Side-chain replacements in a minibinder against a SoxZ domain protein

The target is a sulphur oxidation protein SoxZ domain-containing protein from unclassified Nitrospirota, or possibly one domain of it: MAQVTAPTIILKSGYKKGNNVEVRVKVKYNSTTGLKFVDGKFLPADKPADYISKVEIFYGKELVSQFDLTAATSPNPLFRFRLTLDRAEPIKAVVTNNGGQKAETAQAVSF

The starting binder has 63 residues: RVRVDVRSDGRPVEVDVRVDGDWVTVTFRVDGARFRHRFPRHVPETDVVVRLRDGSFRVRVRN

The two are predicted to dock like this:
Amino acid sequence: MAQVTAPTIILKSGYKKGNNVEVRVKVKYNSTTGLKFVDGKFLPADKPADYISKVEIFYGKELVSQFDLTAATSPNPLFRFRLTLDRAEPIKAVVTNNGGQKAETAQAVSF
Amino acid sequence: RVRVDVRSDGRPVEVDVRVDGDWVTVTFRVDGARFRHRFPRHVPETDVVVRLRDGSFRVRVRN
Repeated sequence: MAQVTAPTIILKSGYKKGNNVEVRVKVKYNSTTGLKFVDGKFLPADKPADYISKVEIFYGKELVSQFDLTAATSPNPLFRFRLTLDRAEPIKAVVTNNGGQKAETAQAVSF
Repeated sequence: RVRVDVRSDGRPVEVDVRVDGDWVTVTFRVDGARFRHRFPRHVPETDVVVRLRDGSFRVRVRN
């Protein structure tokens, strides 16, 4: 039931065409594991698991990275990667929760 | 050749790397949880930081 919000793309300015640059994608999601800890054991909680299950990164139309996650991921995962920026096409990040809801953000790339 | 560096807070991390055509898939397990990261072979480097409830680990892959 949590609302999926758009991720944040961080790309420092000053890059040149053909540079290999660091890209960060930050995700905030009020996740729940669906578990409770009782007497040293994890048991099902009243709330079901609710978490970001997939993060996809596109450069233009090309999928350049995908992360498959589990309920064990903390609420605020951070993804960092390097990408050669050799064309004026956007970087797009798409997050999907385990219920199939999606949100996305795009960052323009220009020279 | 793909290189993988794993850093954790002392937890065992199992890592498997497979190359399938133009894709690299890295599967890793921490505390029984499985994570998978895939990227095209032409991407020179990826880095994943996963924050668990009581720690974090980092997997760095260079192609």

The site centers on two target strands, roughly E62 to D68 and L78 to T84, and the loop between them. Binder strand 4 pairs with the first through backbone hydrogen bonds, and strand 5 with the second. The target offers hydrophobic side chains such as V64, F67 and F81, alongside charged ones such as D68, R80 and R82.

All structures and binding effects here are computed, and none is measured. Each mutant is compared with the template, meaning the best design so far, and its replacements carry forward only if it becomes the new template. Replacements are always in the binder, and target residues are labeled as such.

H37R replaces a strand 4 histidine that hydrogen bonds to target S65 and rests against target F67. The mutant underperforms in silico. No reliable bound arrangement emerges, but a long, charged side chain plausibly sits poorly in this partly hydrophobic spot.

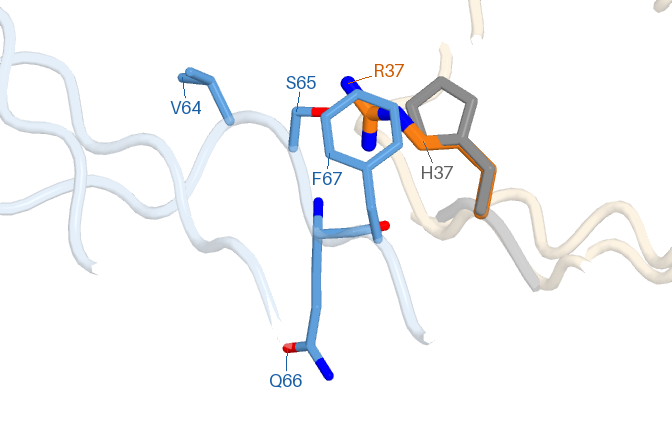
H37R overlaid on the earlier pose near target S65 and F67, with the old side chain gray, the new one orange and target residues blue. In every panel, a dashed line is a polar contact in that particular model; some don't hold up in repeat predictions, and the text doesn't count them.

R38F/E45N changes two strand residues that make backbone hydrogen bonds, R38 with target Q66 and E45 with target R82. The calculation sees little difference. F38 lies against target L63 and V64 and pairs with the latter's backbone, while N45 loses its hold on target R82. With contacts also shifting elsewhere, gains and losses may cancel.

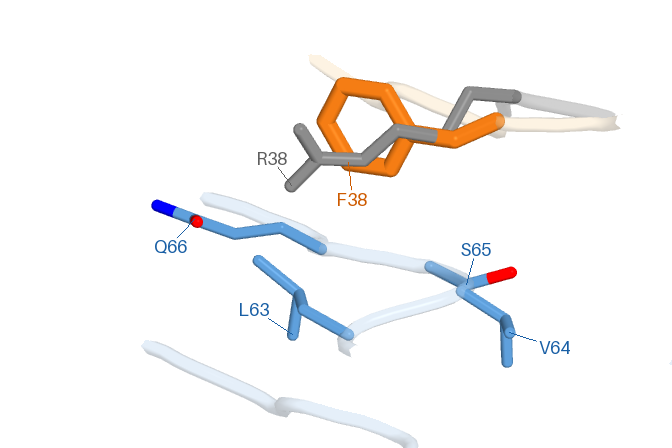
R38F near target L63, V64 and Q66, with the old binder overlaid on the new pose.

R38N/P40V alters the same arginine and the loop proline that touches target V64. This pair is disfavored by the calculation. The binder cannot be placed with confidence, so neither the cause nor the responsible replacement is clear.

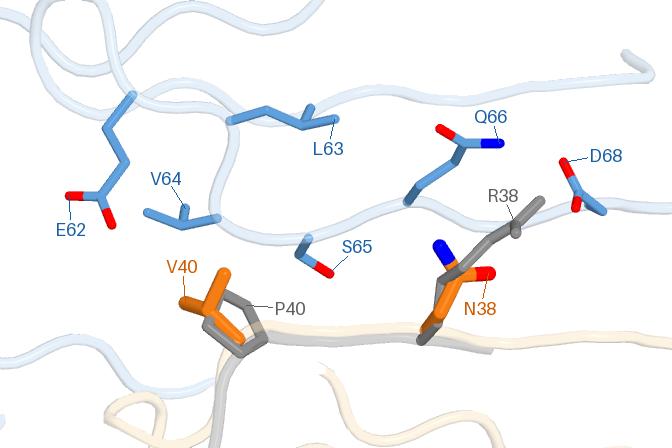
R38N and P40V beside target V64, S65 and Q66.

E45D/R51K/L52I makes three conservative changes in strand 5, at residues contacting target R82, S74 and A72, respectively. The mutant ties with the template in silico. D45 only grazes target R82, but K51 and I52 preserve the old contacts and binder V43 gains one with target V64, perhaps compensating.

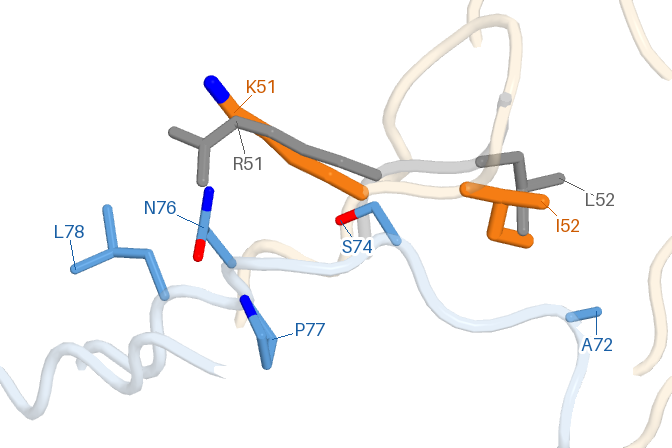
R51K and L52I near target A72, S74 and N76.

H37Q/V48L replaces two residues that lean on target F67. The computed result is essentially unchanged. Q37 keeps the hydrogen bond to target S65, apparently standing in for histidine, and L48 extends to target F79 without evident benefit.

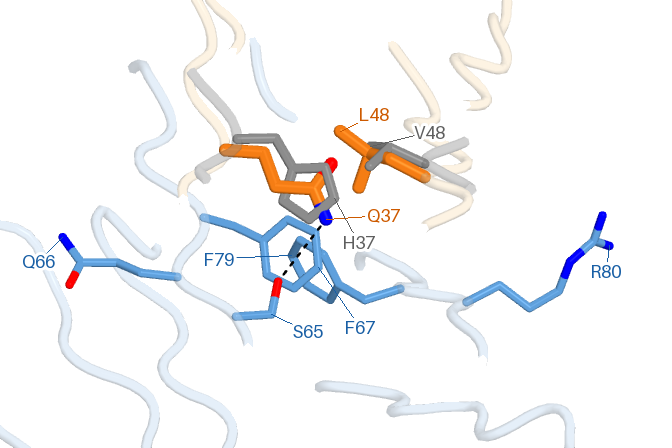
H37Q and V48L with target S65, F67 and F79.

H37L/L52I changes the histidine beside target S65 and F67, plus the leucine against target A72. It outperforms the starting design in silico and becomes the template. L37 gives up the hydrogen bond but stays against target F67, and I52 still meets target A72. A nonpolar neighbor may suit the phenyl ring better, although H37L is not tested alone.

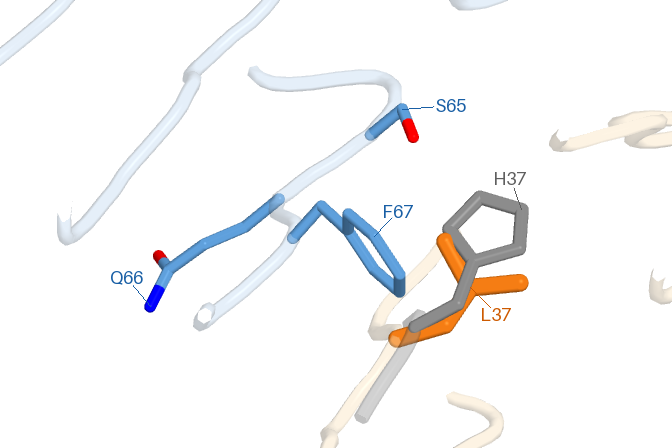
H37L beside target S65, Q66 and F67.

In H42R/P44V/V50M, the outgoing loop histidine hydrogen bonds to target E62, the proline brushes target N20, and the strand 5 valine contacts target F67. The calculation has no clear preference. M50 keeps the valine's contact. R42 forms a salt bridge with target E62 but also approaches target R87, so repulsion may offset attraction.

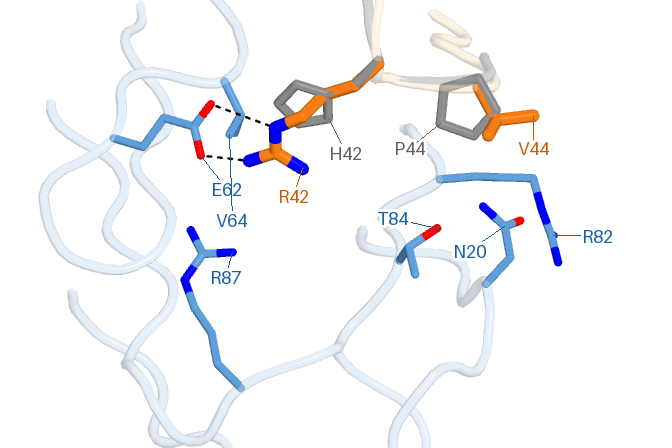
H42R and P44V among target N20, E62, R82 and R87.

G21D/V49T/R51N involves a loop glycine with no lasting target contact, a valine grazing target L78, and an arginine bonded through its backbone to target S74. The outcome is neutral in silico. The contacts stay much the same, probably because backbone hydrogen bonds at position 51 do not require a particular side chain.

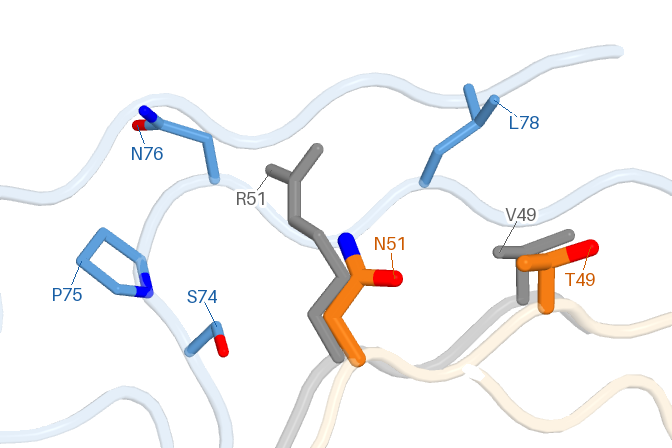
V49T and R51N near target S74, N76 and L78.

L37M/I52L changes the residues against target F67 and A72. This mutant comes out level with the template. M37 still meets the ring, while L52 only skims the target loop. Methionine, flexible and nonpolar, seems an adequate substitute for leucine at 37.

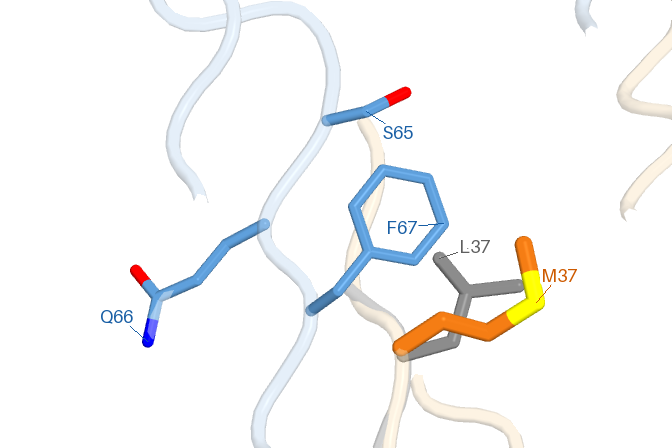
L37M next to target S65, Q66 and F67.

H42R alone replaces the histidine bonded to target E62. It is neither favored nor disfavored by the calculation. The salt bridge to target E62 again comes with a nearby positive charge, target R87, consistent with an even trade.

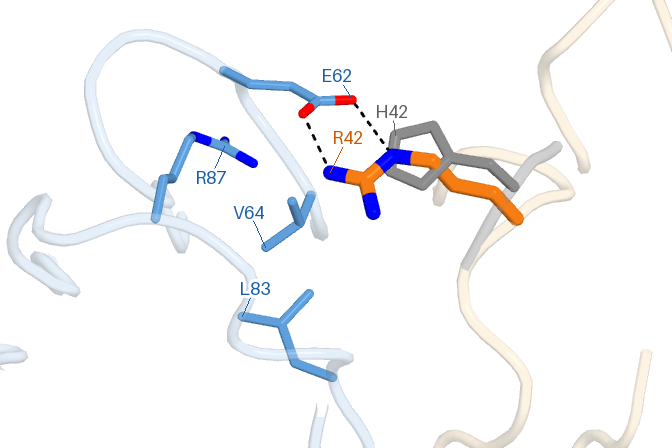
H42R with target E62, V64 and R87.

R34V/R51N removes two arginines, one in strand 4 lightly touching target T70 and the other paired with target S74. The prediction hardly moves. V34 remains peripheral and N51 retains the backbone pairing, suggesting that neither charge matters much here.

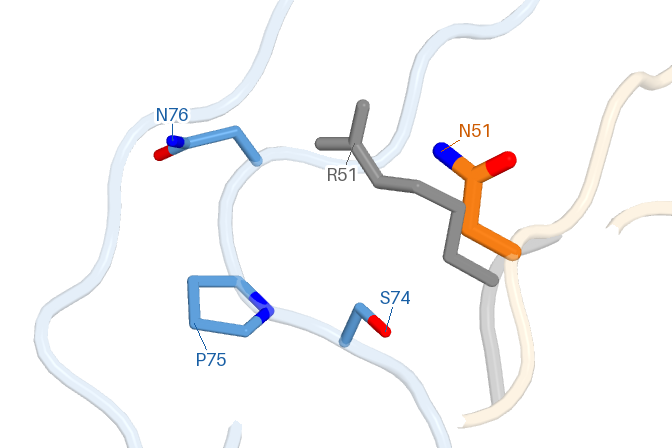
R51N beside target S74, P75 and N76.

L37F/T46V changes the leucine on target F67 and a strand 5 threonine in faint contact with target S65 and F81. In silico, it underperforms. F37 still meets target F67, but V46 has no steady partner and binder P40 loses contact with target L63. The rigid ring may be too bulky, or the threonine hydroxyl may be missed.

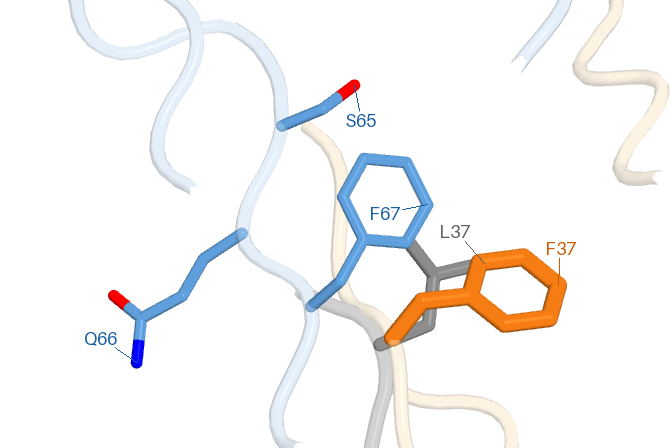
L37F near target S65, Q66 and F67.

P44V alone replaces the loop proline that brushes target N20. The calculation rates it about equal to the template. V44 makes no consistent contact, and binder P40 slips off target L63. The proline seems to contribute little in this template.

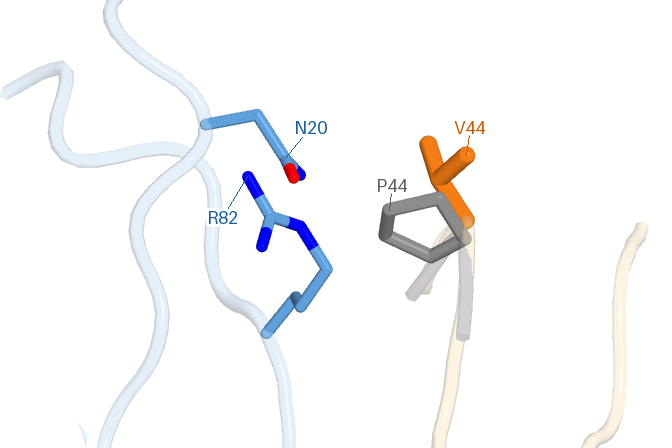
P44V with target N20 and R82.

F39Y/D47Q alters a strand 4 phenylalanine grazing target V64 and S65, and a strand 5 aspartate that has both backbone pairing and a salt bridge with target R80. The mutant is favored by the calculation and becomes the template. Y39 remains in light contact, Q47 keeps the pairing and trades the salt bridge for packing, and binder P44 settles against target R82. These contacts do not clearly explain the gain or assign it to either replacement.

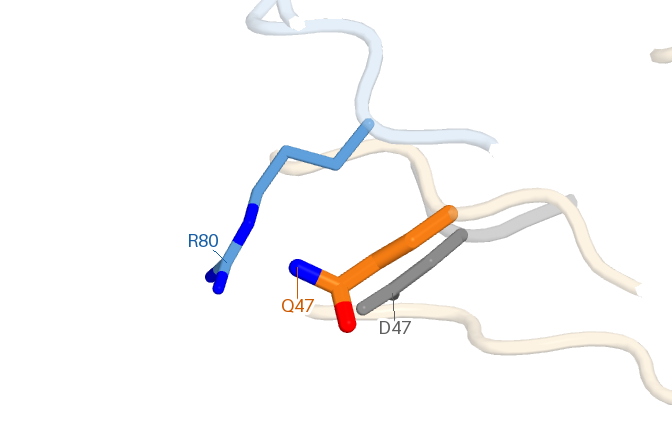
D47Q beside target R80.

R34E/L37I/E45P replaces residues lying against target T70, F67 and R82, respectively. It is strongly disfavored by the calculation, with no trustworthy model of the complex. Proline is a reasonable suspect, since it lacks the amide hydrogen used in strand pairing and E45 pairs with target R82. The charge reversal and the branched isoleucine could also contribute.

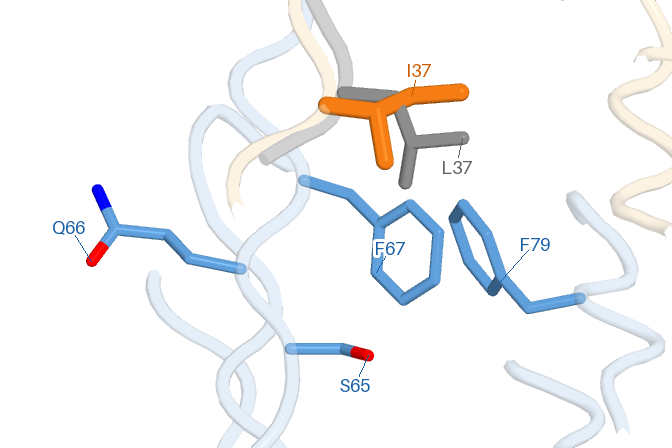
L37I near target S65, F67 and F79.

V49E changes a valine that now packs against target L78 and pairs with its backbone. The result is a draw in silico. E49 exchanges those contacts for a salt bridge with target R80, apparently of similar value.

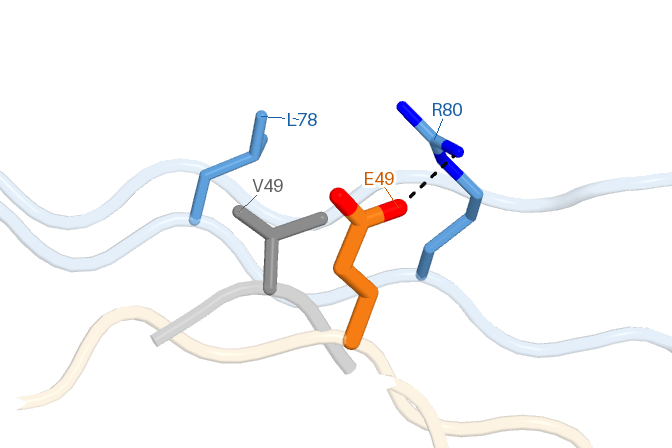
V49E with target L78 and R80.

H42R/P44V revisits the loop, where H42 bonds to target E62 and P44 now rests on target R82. The mutant underperforms the template in silico. R42 again sits near both target E62 and R87, while V44 only skims target N20 and R82. Each replacement is tolerated in the earlier template, so the cost may arise because the proline now has packing to lose.

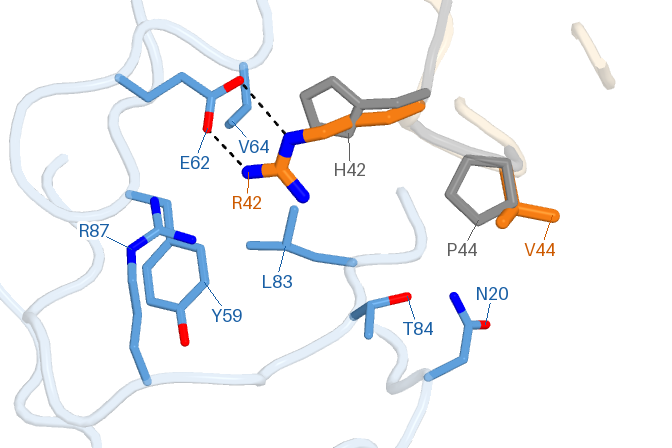
H42R and P44V near target N20, E62, T84 and R87.

F35W/Y39M/P40T changes a strand 4 phenylalanine touching target F67, L69 and T73, the tyrosine grazing target V64 and S65, and the proline on target V64. It outperforms the template in silico by a wide margin and takes its place. W35 spreads across target F67, L69, T70 and A72 and hydrogen bonds to target T73. M39 stays peripheral, while T40 adds a backbone hydrogen bond with target V64. Binder L37 also reaches target F79, although strand 5 loses some contact with target L78 and R80. The larger indole and the backbone NH freed by removing proline are both plausible contributors, but their effects are not separated.

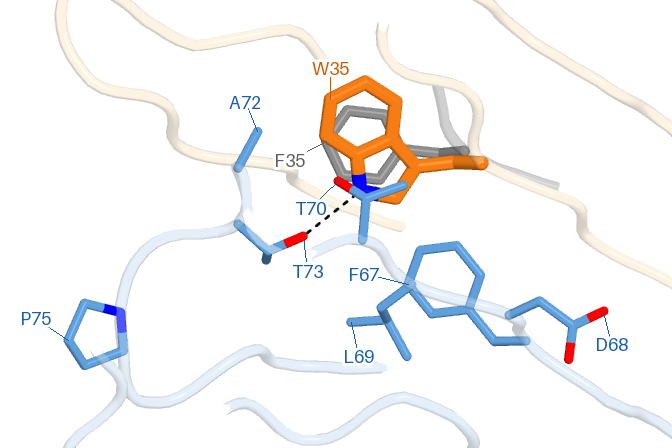
F35W among target F67, L69, T70, A72 and T73.

Q47D restores aspartate where glutamine now makes only backbone contact with target R80. The calculation favors it, and it is kept. D47 retains the pairing and regains the salt bridge, the likely source of the gain, even though binder R58 now lies near target R80 too. Binder H42 also picks up a hydrogen bond to target R87. Since the opposite replacement is favored alongside F39Y, the preference may depend on context, or that earlier gain may have come despite D47Q.

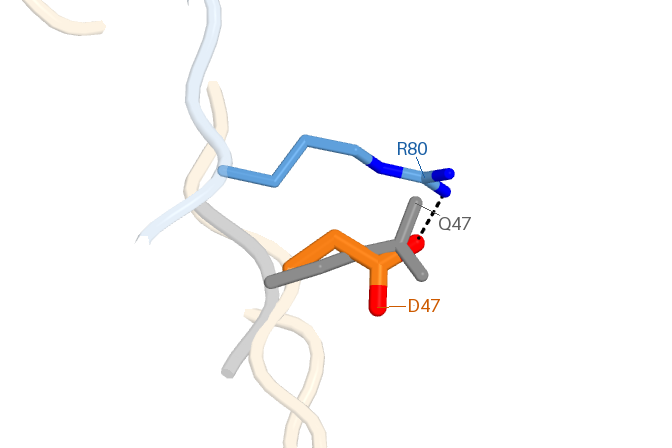
Q47D beside target R80.

This last mutant is the best design overall, with the sequence: RVRVDVRSDGRPVEVDVRVDGDWVTVTFRVDGARWRLRMTRHVPETDVVVRIRDGSFRVRVRN

It differs from the start by F35W/H37L/F39M/P40T/L52I, far outperforms it in silico, and has a confidently predicted interface.

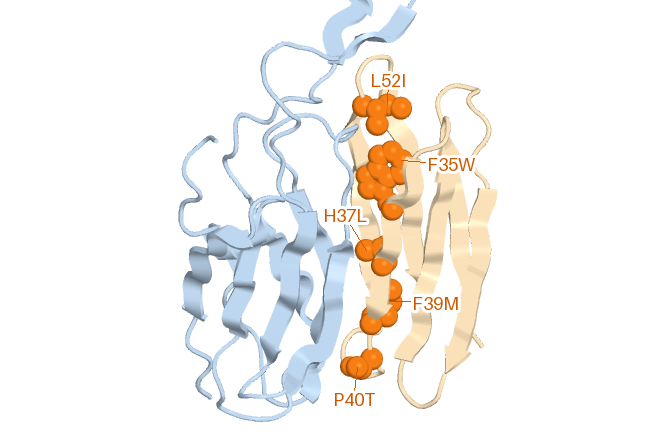
The final complex, with the target pale blue, the binder pale orange and side chains that differ from the start shown as orange spheres.

For this target, the predictions favor a binder that pairs with both strands, using the backbone at positions 36, 38 and 40 against target D68, Q66 and V64, and at 45 and 47 against target R82 and R80. They favor nonpolar cover around target F67, with leucine or methionine at 37. The best combination has tryptophan at 35 reaching the target loop and threonine in place of proline at 40, introduced together with methionine at 39. In that setting aspartate at 47 suits target R80, while the unvaried R36 complements target D68.

Positions 49, 51 and 52 appear tolerant of the side chains tried. The predictions argue against arginine at 37 and, less certainly because other replacements accompany them, against phenylalanine or isoleucine there, proline at 45, R38N/P40V, and removing P44 once it rests on target R82.